User: What chemical problem does this site on bifunctional isochorismate lyase/aryl carrier protein pose for a minibinder?

Expert: The site is mostly helical and mixes hydrophobic side chains with charged ones. A binder has to cover the greasy parts without burying a charge that lacks a partner. All structures and effects discussed here come from computation, not experiment.

User: The target sequence is: MAIPKIKHYELPTDVALARTPLPWKVDANNAALLVHDMQNYFLKPYESTDFVNRIVMNIDVIRQACHRLEIPTFYTAQPGGQAAESRGLLLDFWGAGMPSEGEAQAIVRGLAPVEGKDQVLVKHRYSAFARSDLLDRLRKYQRTQLIICGVYAHIGCLVTATDAFMADIKPFFVSDALGDFSLNHHEMALRHVAHCSGRVLSSADVVFELTE

The starting binder is: MNMNAEEMRIAEGLLRVIFEIAIAPSQELLQELERLEARVREIAGSLSPAVRRELEILTDLGYSVWEKATQ

Folding the sequences together gives this model.
Amino acid sequence: MAIPKIKHYELPTDVALARTPLPWKVDANNAALLVHDMQNYFLKPYESTDFVNRIVMNIDVIRQACHRLEIPTFYTAQPGGQAAESRGLLLDFWGAGMPSEGEAQAIVRGLAPVEGKDQVLVKHRYSAFARSDLLDRLRKYQRTQLIICGVYAHIGCLVTATDAFMADIKPFFVSDALGDFSLNHHEMALRHVAHCSGRVLSSADVVFELTE
Amino acid sequence: MNMNAEEMRIAEGLLRVIFEIAIAPSQELLQELERLEARVREIAGSLSPAVRRELEILTDLGYSVWEKATQ
Repeated sequence: MAIPKIKHYELPTDVALARTPLPWKVDANNAALLVHDMQNYFLKPYESTDFVNRIVMNIDVIRQACHRLEIPTFYTAQPGGQAAESRGLLLDFWGAGMPSEGEAQAIVRGLAPVEGKDQVLVKHRYSAFARSDLLDRLRKYQRTQLIICGVYAHIGCLVTATDAFMADIKPFFVSDALGDFSLNHHEMALRHVAHCSGRVLSSADVVFELTE
Repeated sequence: MNMNAEEMRIAEGLLRVIFEIAIAPSQELLQELERLEARVREIAGSLSPAVRRELEILTDLGYSVWEKATQ
């Protein structure tokens, strides 16, 4: 039931996507940033601290660009110590989840949310949209693009991209700012998004397009 | 916005340096950031306003990333 121990792998590039590129570009006037579940509990399974640090730093560069450009930035974080009723079917797949005590719930230090700039939403299910006001917030800020970073690419991040698509919010799935259980899971998620729900691009591409 | 080949090389250099500084800052990377900044200033008179603004934003981002990484 526990999250598997995750071996080091090389962060993928978006080179295996044999599809005519979408004409979508990330645009500072239409984008919002999502930092998905970058909590110590979800990052601890990674065996390589250098691997985790690369993802964290790629996200933080994007975040610093977003802060400078006044782009709304959202985090999701799962609460610790959830009752069985609150976890629902997550209990059957993943067990009790993170404890309420200690540093498990905290966002990783390198991405600590900044008061007044970063908004933290409670994460209830796989999609950041499920049982949350994320869509209402995107509408309020008049944002039609969602830059998706964090863990895990083939679960919460993928389902969030699908929900964004279903709500006519363009998902931008950031290949080297996502983490997963393995390269195979990671690449499967990238191919799925690229095929039917969004655009896959690198963190450098995101920063470049935001500054155009 | 269209960048010519040199302007694109500068932008790509700035992006590379920014992400490398974030991971592992070094004096060599700071020197490269400073060299790219100097080049932007040197050609500033020939840049379109949009290209100039973008290269200046990337430069400023580089220094912000440097400051955070070296705290």

How do they meet?

Expert: The binder's N-terminal loop and helix 1 surround target F208, and helix 1 continues past target V207 and V61 to R54. Helix 3 runs from target T211 toward R68 and D60.

User: Can you tell me whether E54Q with L58R improves or worsens binding?

Expert: The pair is predicted to worsen it. On helix 3, Q54 sheds a like-charge pairing with target E212 but loses its hold on F208 and its hydrogen bond to T211. R58 hydrogen-bonds to T211 and the F208 backbone, yet binder M3 and A11 leave F208. That lost hydrophobic cover may outweigh the new bonds.

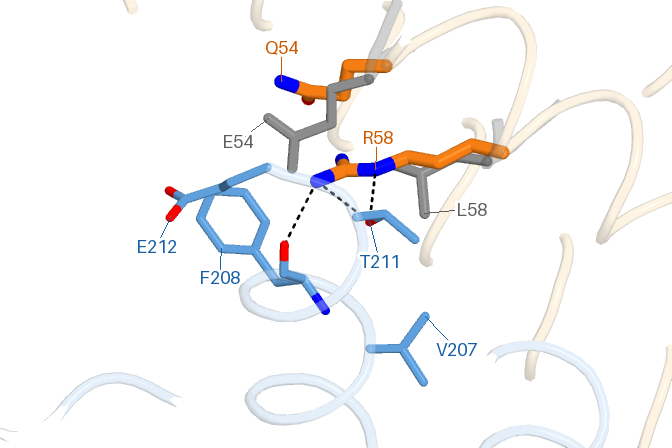
E54Q and L58R near target F208, T211 and E212, with old side chains gray, new ones orange and target residues blue. Throughout, dashed lines are the polar contacts of just the one model drawn; the discussion ignores those that don't recur across predictions.

User: True or false: L15V with V65I makes a weaker binder.

Expert: True, it is predicted to be much weaker. Shortening helix 1's L15 trades target V207 for A204, while I65 on helix 3 leans more firmly on target V61 and Q64. Binder M3 and E54 also leave F208, suggesting a looser fit there.

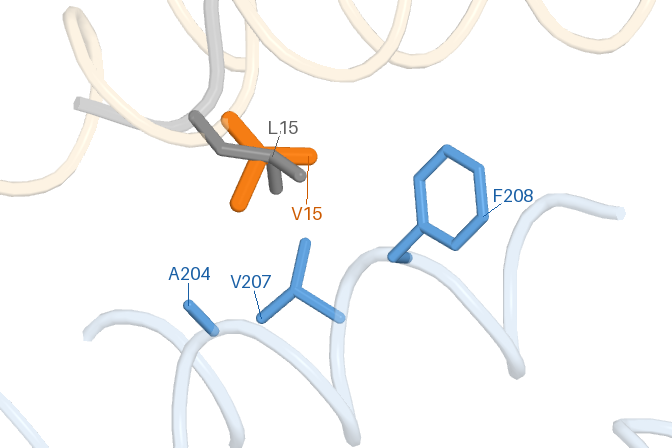
L15V beside target A204, V207 and F208.

User: Is D60E with L61Y likely to strengthen binding?

Expert: No, it probably weakens it greatly, and no reliable complex emerges. Binder D60 only grazes target R68, but L61 rests against target Q64 and A65, where a tyrosine may not fit.

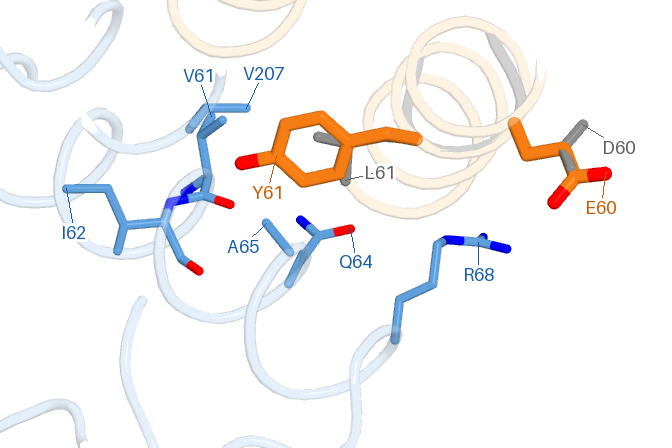
L61Y and D60E overlaid on the earlier pose, near target Q64, A65 and R68.

User: Tell me plainly whether F19Q with L58T helps or harms binding.

Expert: It harms predicted binding severely, leaving the placement uncertain. Helix 1's F19 spans target N58, V61, S203, A204 and V207, and binder L58 covers target T211. Smaller, polar replacements plausibly give up that hydrophobic burial.

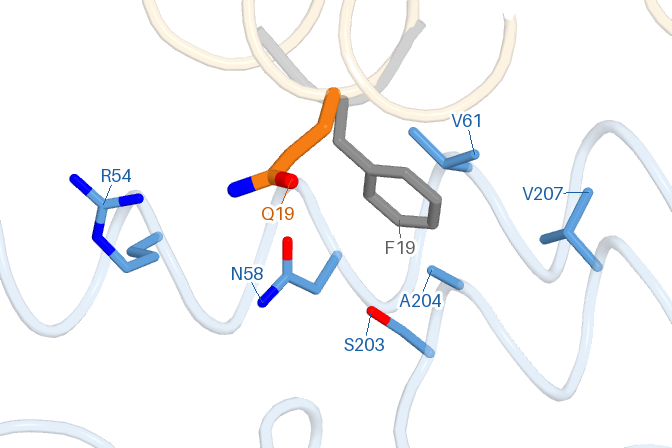
F19Q overlaid on the earlier pose, among target N58, V61, A204 and V207.

User: Rate M8W with L15W as a modification.

Expert: Very harmful, most likely; the candidate has no trustworthy pose. Binder M8 and L15 both touch target F208, and L15 also meets V207. Two rigid tryptophans may overcrowd that space.

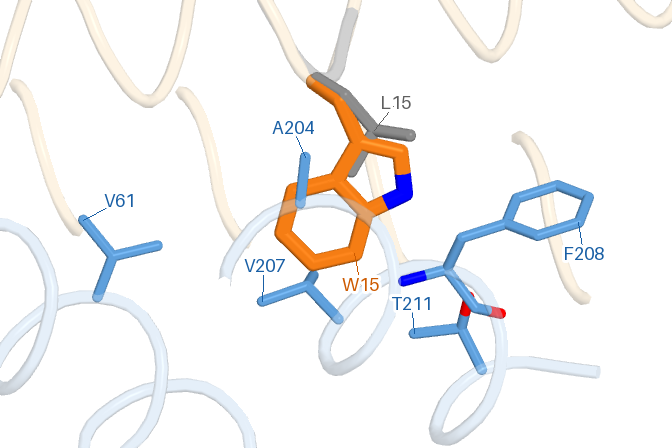
L15W overlaid on the earlier pose, near target V207 and F208.

User: Does binding survive A22L with L58F intact?

Expert: No, it is expected to weaken sharply, with no dependable binding mode. Helix 1's A22 just brushes target M57 and V61, and binder L58 lies on T211. Both replacements are hydrophobic, so size or shape is the likelier problem.

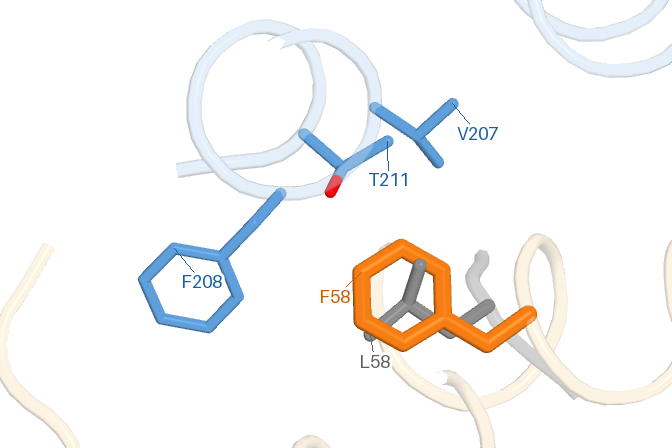
L58F beside target V207, F208 and T211.

User: Does D60W with L61D improve or worsen binding?

Expert: It worsens it greatly in the prediction, which cannot settle on a complex. The pair removes an acid near target R68 and puts a charge where leucine meets target Q64 and A65. Burying that charge could be costly.

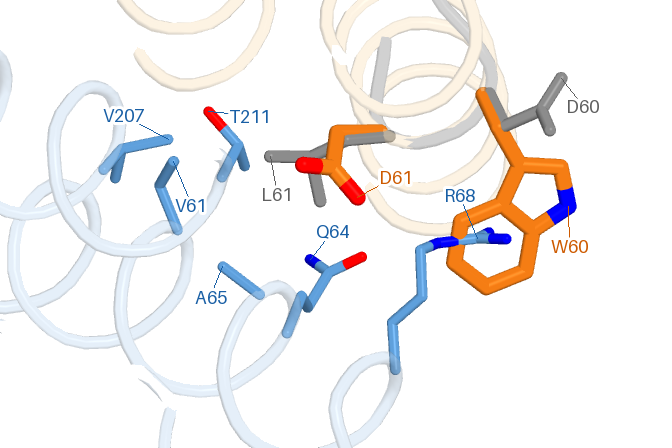
L61D and D60W overlaid on the earlier pose, near target Q64, A65 and R68.

User: True or false: A22Y with L58H weakens binding.

Expert: True, predicted binding falls steeply and the pose is unresolved. Tyrosine may be too large beside target M57 and V61, and histidine may cover target T211 less well than leucine. Either could be responsible.

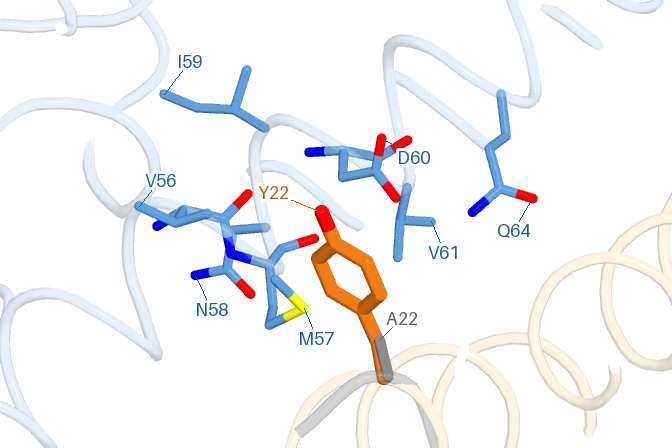
A22Y overlaid on the earlier pose, near target M57 and V61.

User: Is I18L with L61A likely to strengthen binding?

Expert: No, it probably weakens it, and the binder adopts another pose. Position 18 on helix 1 leaves target V61 and only skims V207, F208 and T211. Binder A61 keeps no stable contact, so the original side chains may help fix the orientation.

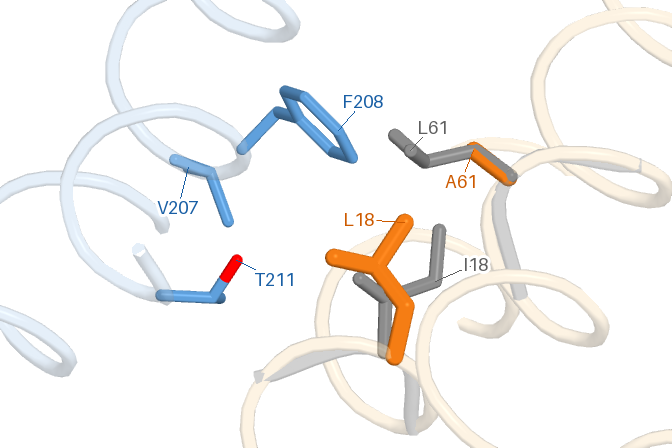
L61A and I18L near target V207, F208 and T211, with the old binder overlaid on the new pose.

User: Plainly, does I57L with V65N help or harm?

Expert: It harms predicted binding badly. On helix 3, L57 still meets target T211, and N65 grazes target V61 and Q64 as valine does. Binder I18 loses target V61 and binder L61 loses Q64, but these small changes hardly explain so large a drop.

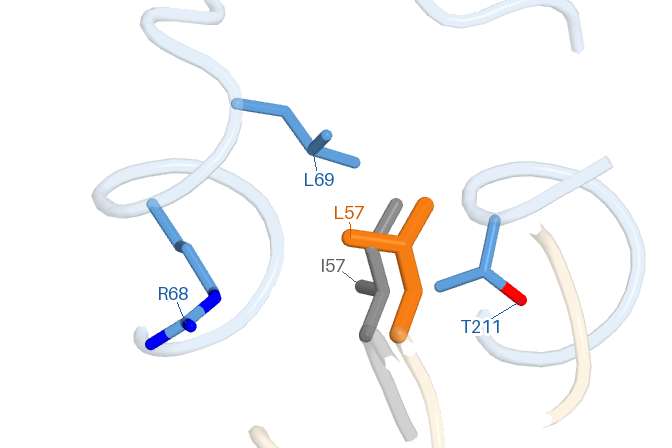
I57L near target R68, L69 and T211.

User: How would you rate M1S with S64D?

Expert: Beneficial, most likely, and this candidate becomes the current lead. S1 stays against target E212, while helix 3's D64 turns a hydrogen bond with target R68 into a salt bridge. Binder I57 gains target L69, and binder D60 settles against R68. Binder E54 loses F208 and its T211 hydrogen bond, but also its repulsive approach to E212. The charge pairing is a plausible cause, though neither mutation appears alone.

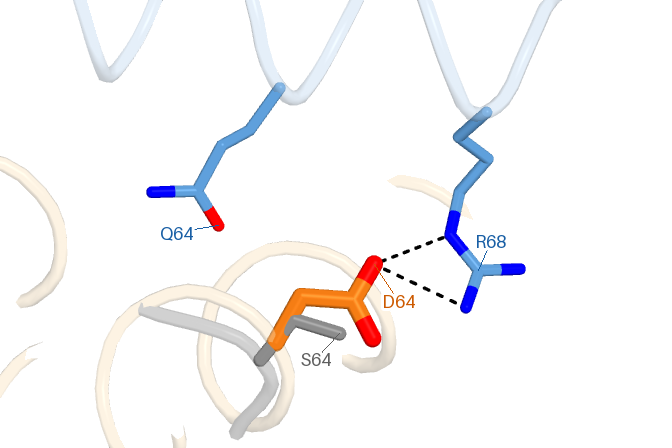
S64D beside target Q64 and R68.

User: Does the current lead's binding survive L61A with K68P intact?

Expert: No, it is predicted to weaken drastically, with no convincing pose. Alanine cannot match leucine's reach toward target Q64 and A65. Proline removes binder K68's salt bridge to target D60 and hydrogen bond to the G110 backbone, and may distort helix 3.

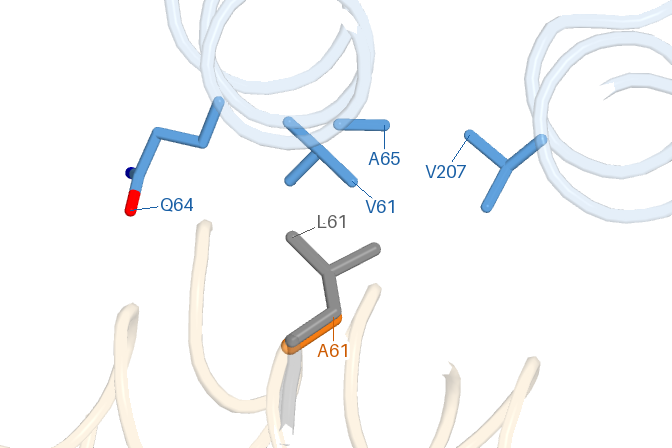
L61A overlaid on the earlier pose, near target Q64 and A65.

User: Can you tell me whether E7S with R16A improves or worsens binding?

Expert: It worsens predicted binding considerably. Neither helix 1 position touches the target consistently, before or after, and binder E20 even gains a salt bridge to target R54. The contacts do not explain this result.

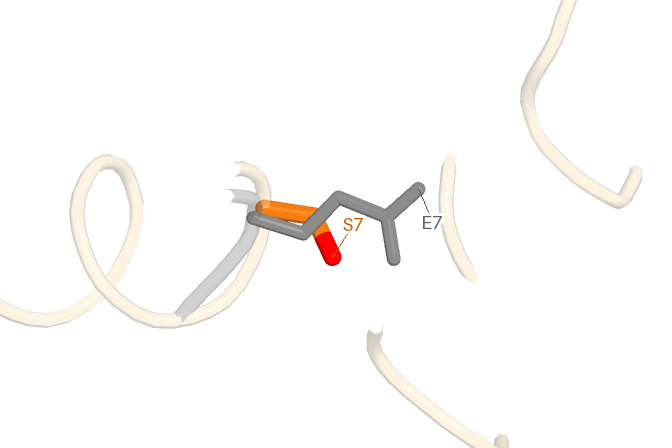
E7S, with no target residue close enough to draw.

User: True or false: I23M with E54Q makes a weaker binder.

Expert: False, it is predicted to be stronger and becomes the current lead, retaining S1 and D64. On helix 1, M23 keeps target R54 and M57 and adds N53. Binder Q54 keeps target T211 and E212, adds contact with F208, and hydrogen-bonds to T211 and the F208 backbone. A neutral amide seems suited to this spot beside an acid. However, E54Q also appears in the weaker L58R candidate, so its value may depend on its neighbors, or M23 may supply the gain.

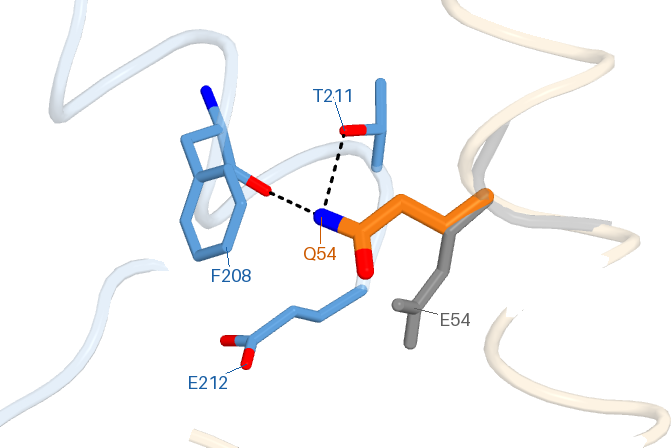
E54Q beside target F208, T211 and E212.

User: Is M3L with M23Y likely to strengthen binding?

Expert: No, it is probably neutral, so the current lead stays. In the binder's loop, L3 touches target F208 as methionine does. Y23 keeps target N53 and R54 but loses M57, while binder E20 gains a salt bridge to R54. These changes may offset one another.

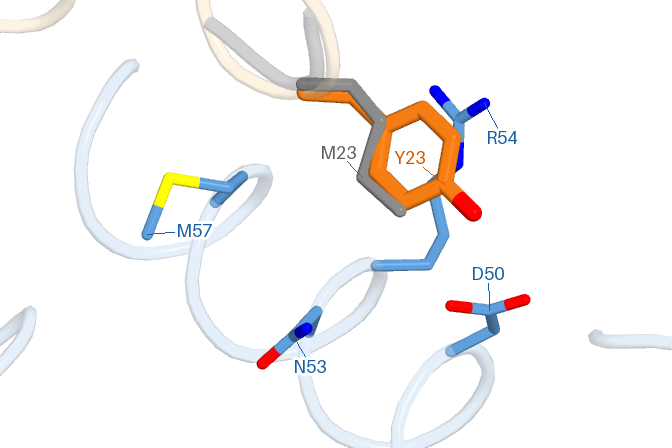
M23Y near target N53, R54 and M57.

User: Tell me plainly whether A11Y with Q54S helps or harms.

Expert: It harms predicted binding greatly, and no credible complex results. Helix 1's A11 sits against target F208, probably leaving little room for tyrosine. Serine may be too short to reproduce Q54's hydrogen bonds.

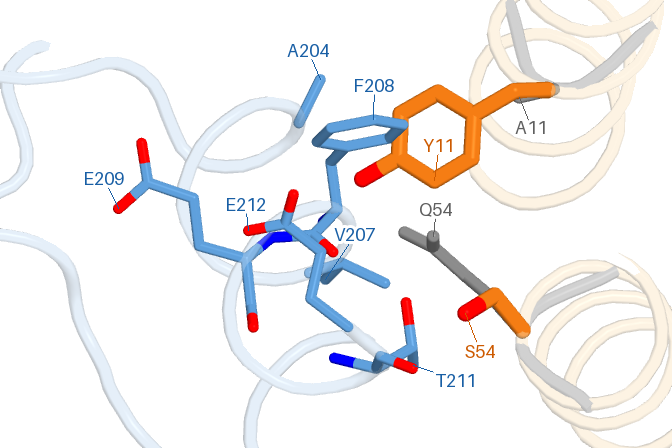
Q54S and A11Y overlaid on the earlier pose, near target F208, T211 and E212.

User: Rate M3F with Q54V.

Expert: Very harmful, most likely, with the binder's position undetermined. Valine's side chain cannot hydrogen-bond to target T211 or the F208 backbone, and phenylalanine may crowd F208 where methionine and leucine fit.

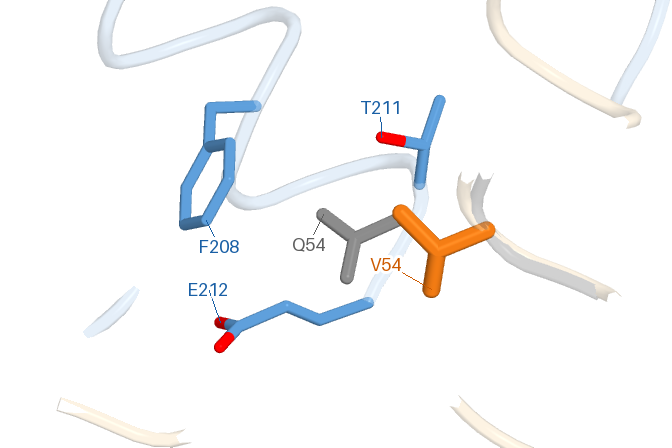
Q54V overlaid on the earlier pose, near target F208, T211 and E212.

User: Which design is best overall?

Expert: The one carrying M1S, I23M, E54Q and S64D. Its modelled interface is confident, and it is predicted to bind far better than the starting design.

Its sequence is: SNMNAEEMRIAEGLLRVIFEIAMAPSQELLQELERLEARVREIAGSLSPAVRRQLEILTDLGYDVWEKATQ

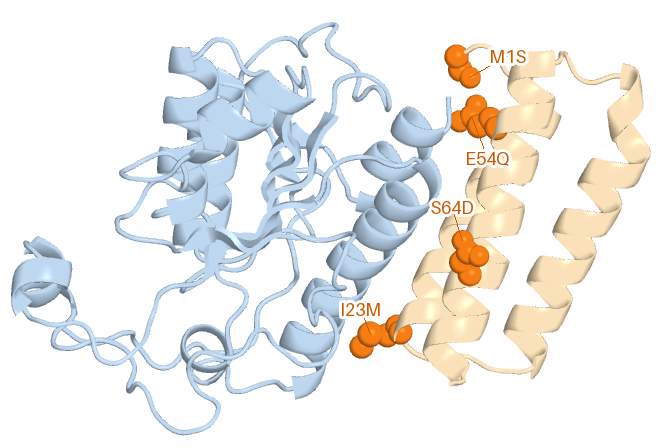
The final complex, with the target pale blue, the binder pale orange and the mutated side chains as orange spheres.

User: What does this target want from a binder?

Expert: The predictions favor a closely fitted hydrophobic core. Binder M3, M8, A11 and L15 surround target F208, while I18 and aromatic F19 cover target V61, with F19 also reaching V207. Aliphatic I57 and L58 meet target T211, and L61 meets Q64 and A65. At the edge, binder position 22 seems best kept small, while 23 accepts methionine or tyrosine.

Around that core, they favor matched polar partners: glutamine at binder 54 for target T211 and the F208 backbone, acids at binder 60 and 64 for target R68, and lysine at binder 68 for target D60.

They disfavor added bulk at binder 8, 11, 15 and 22, shorter or polar replacements in the core, proline in helix 3, and trimming E7 and R16 together. Because every candidate changes two residues, each single-position preference remains an inference.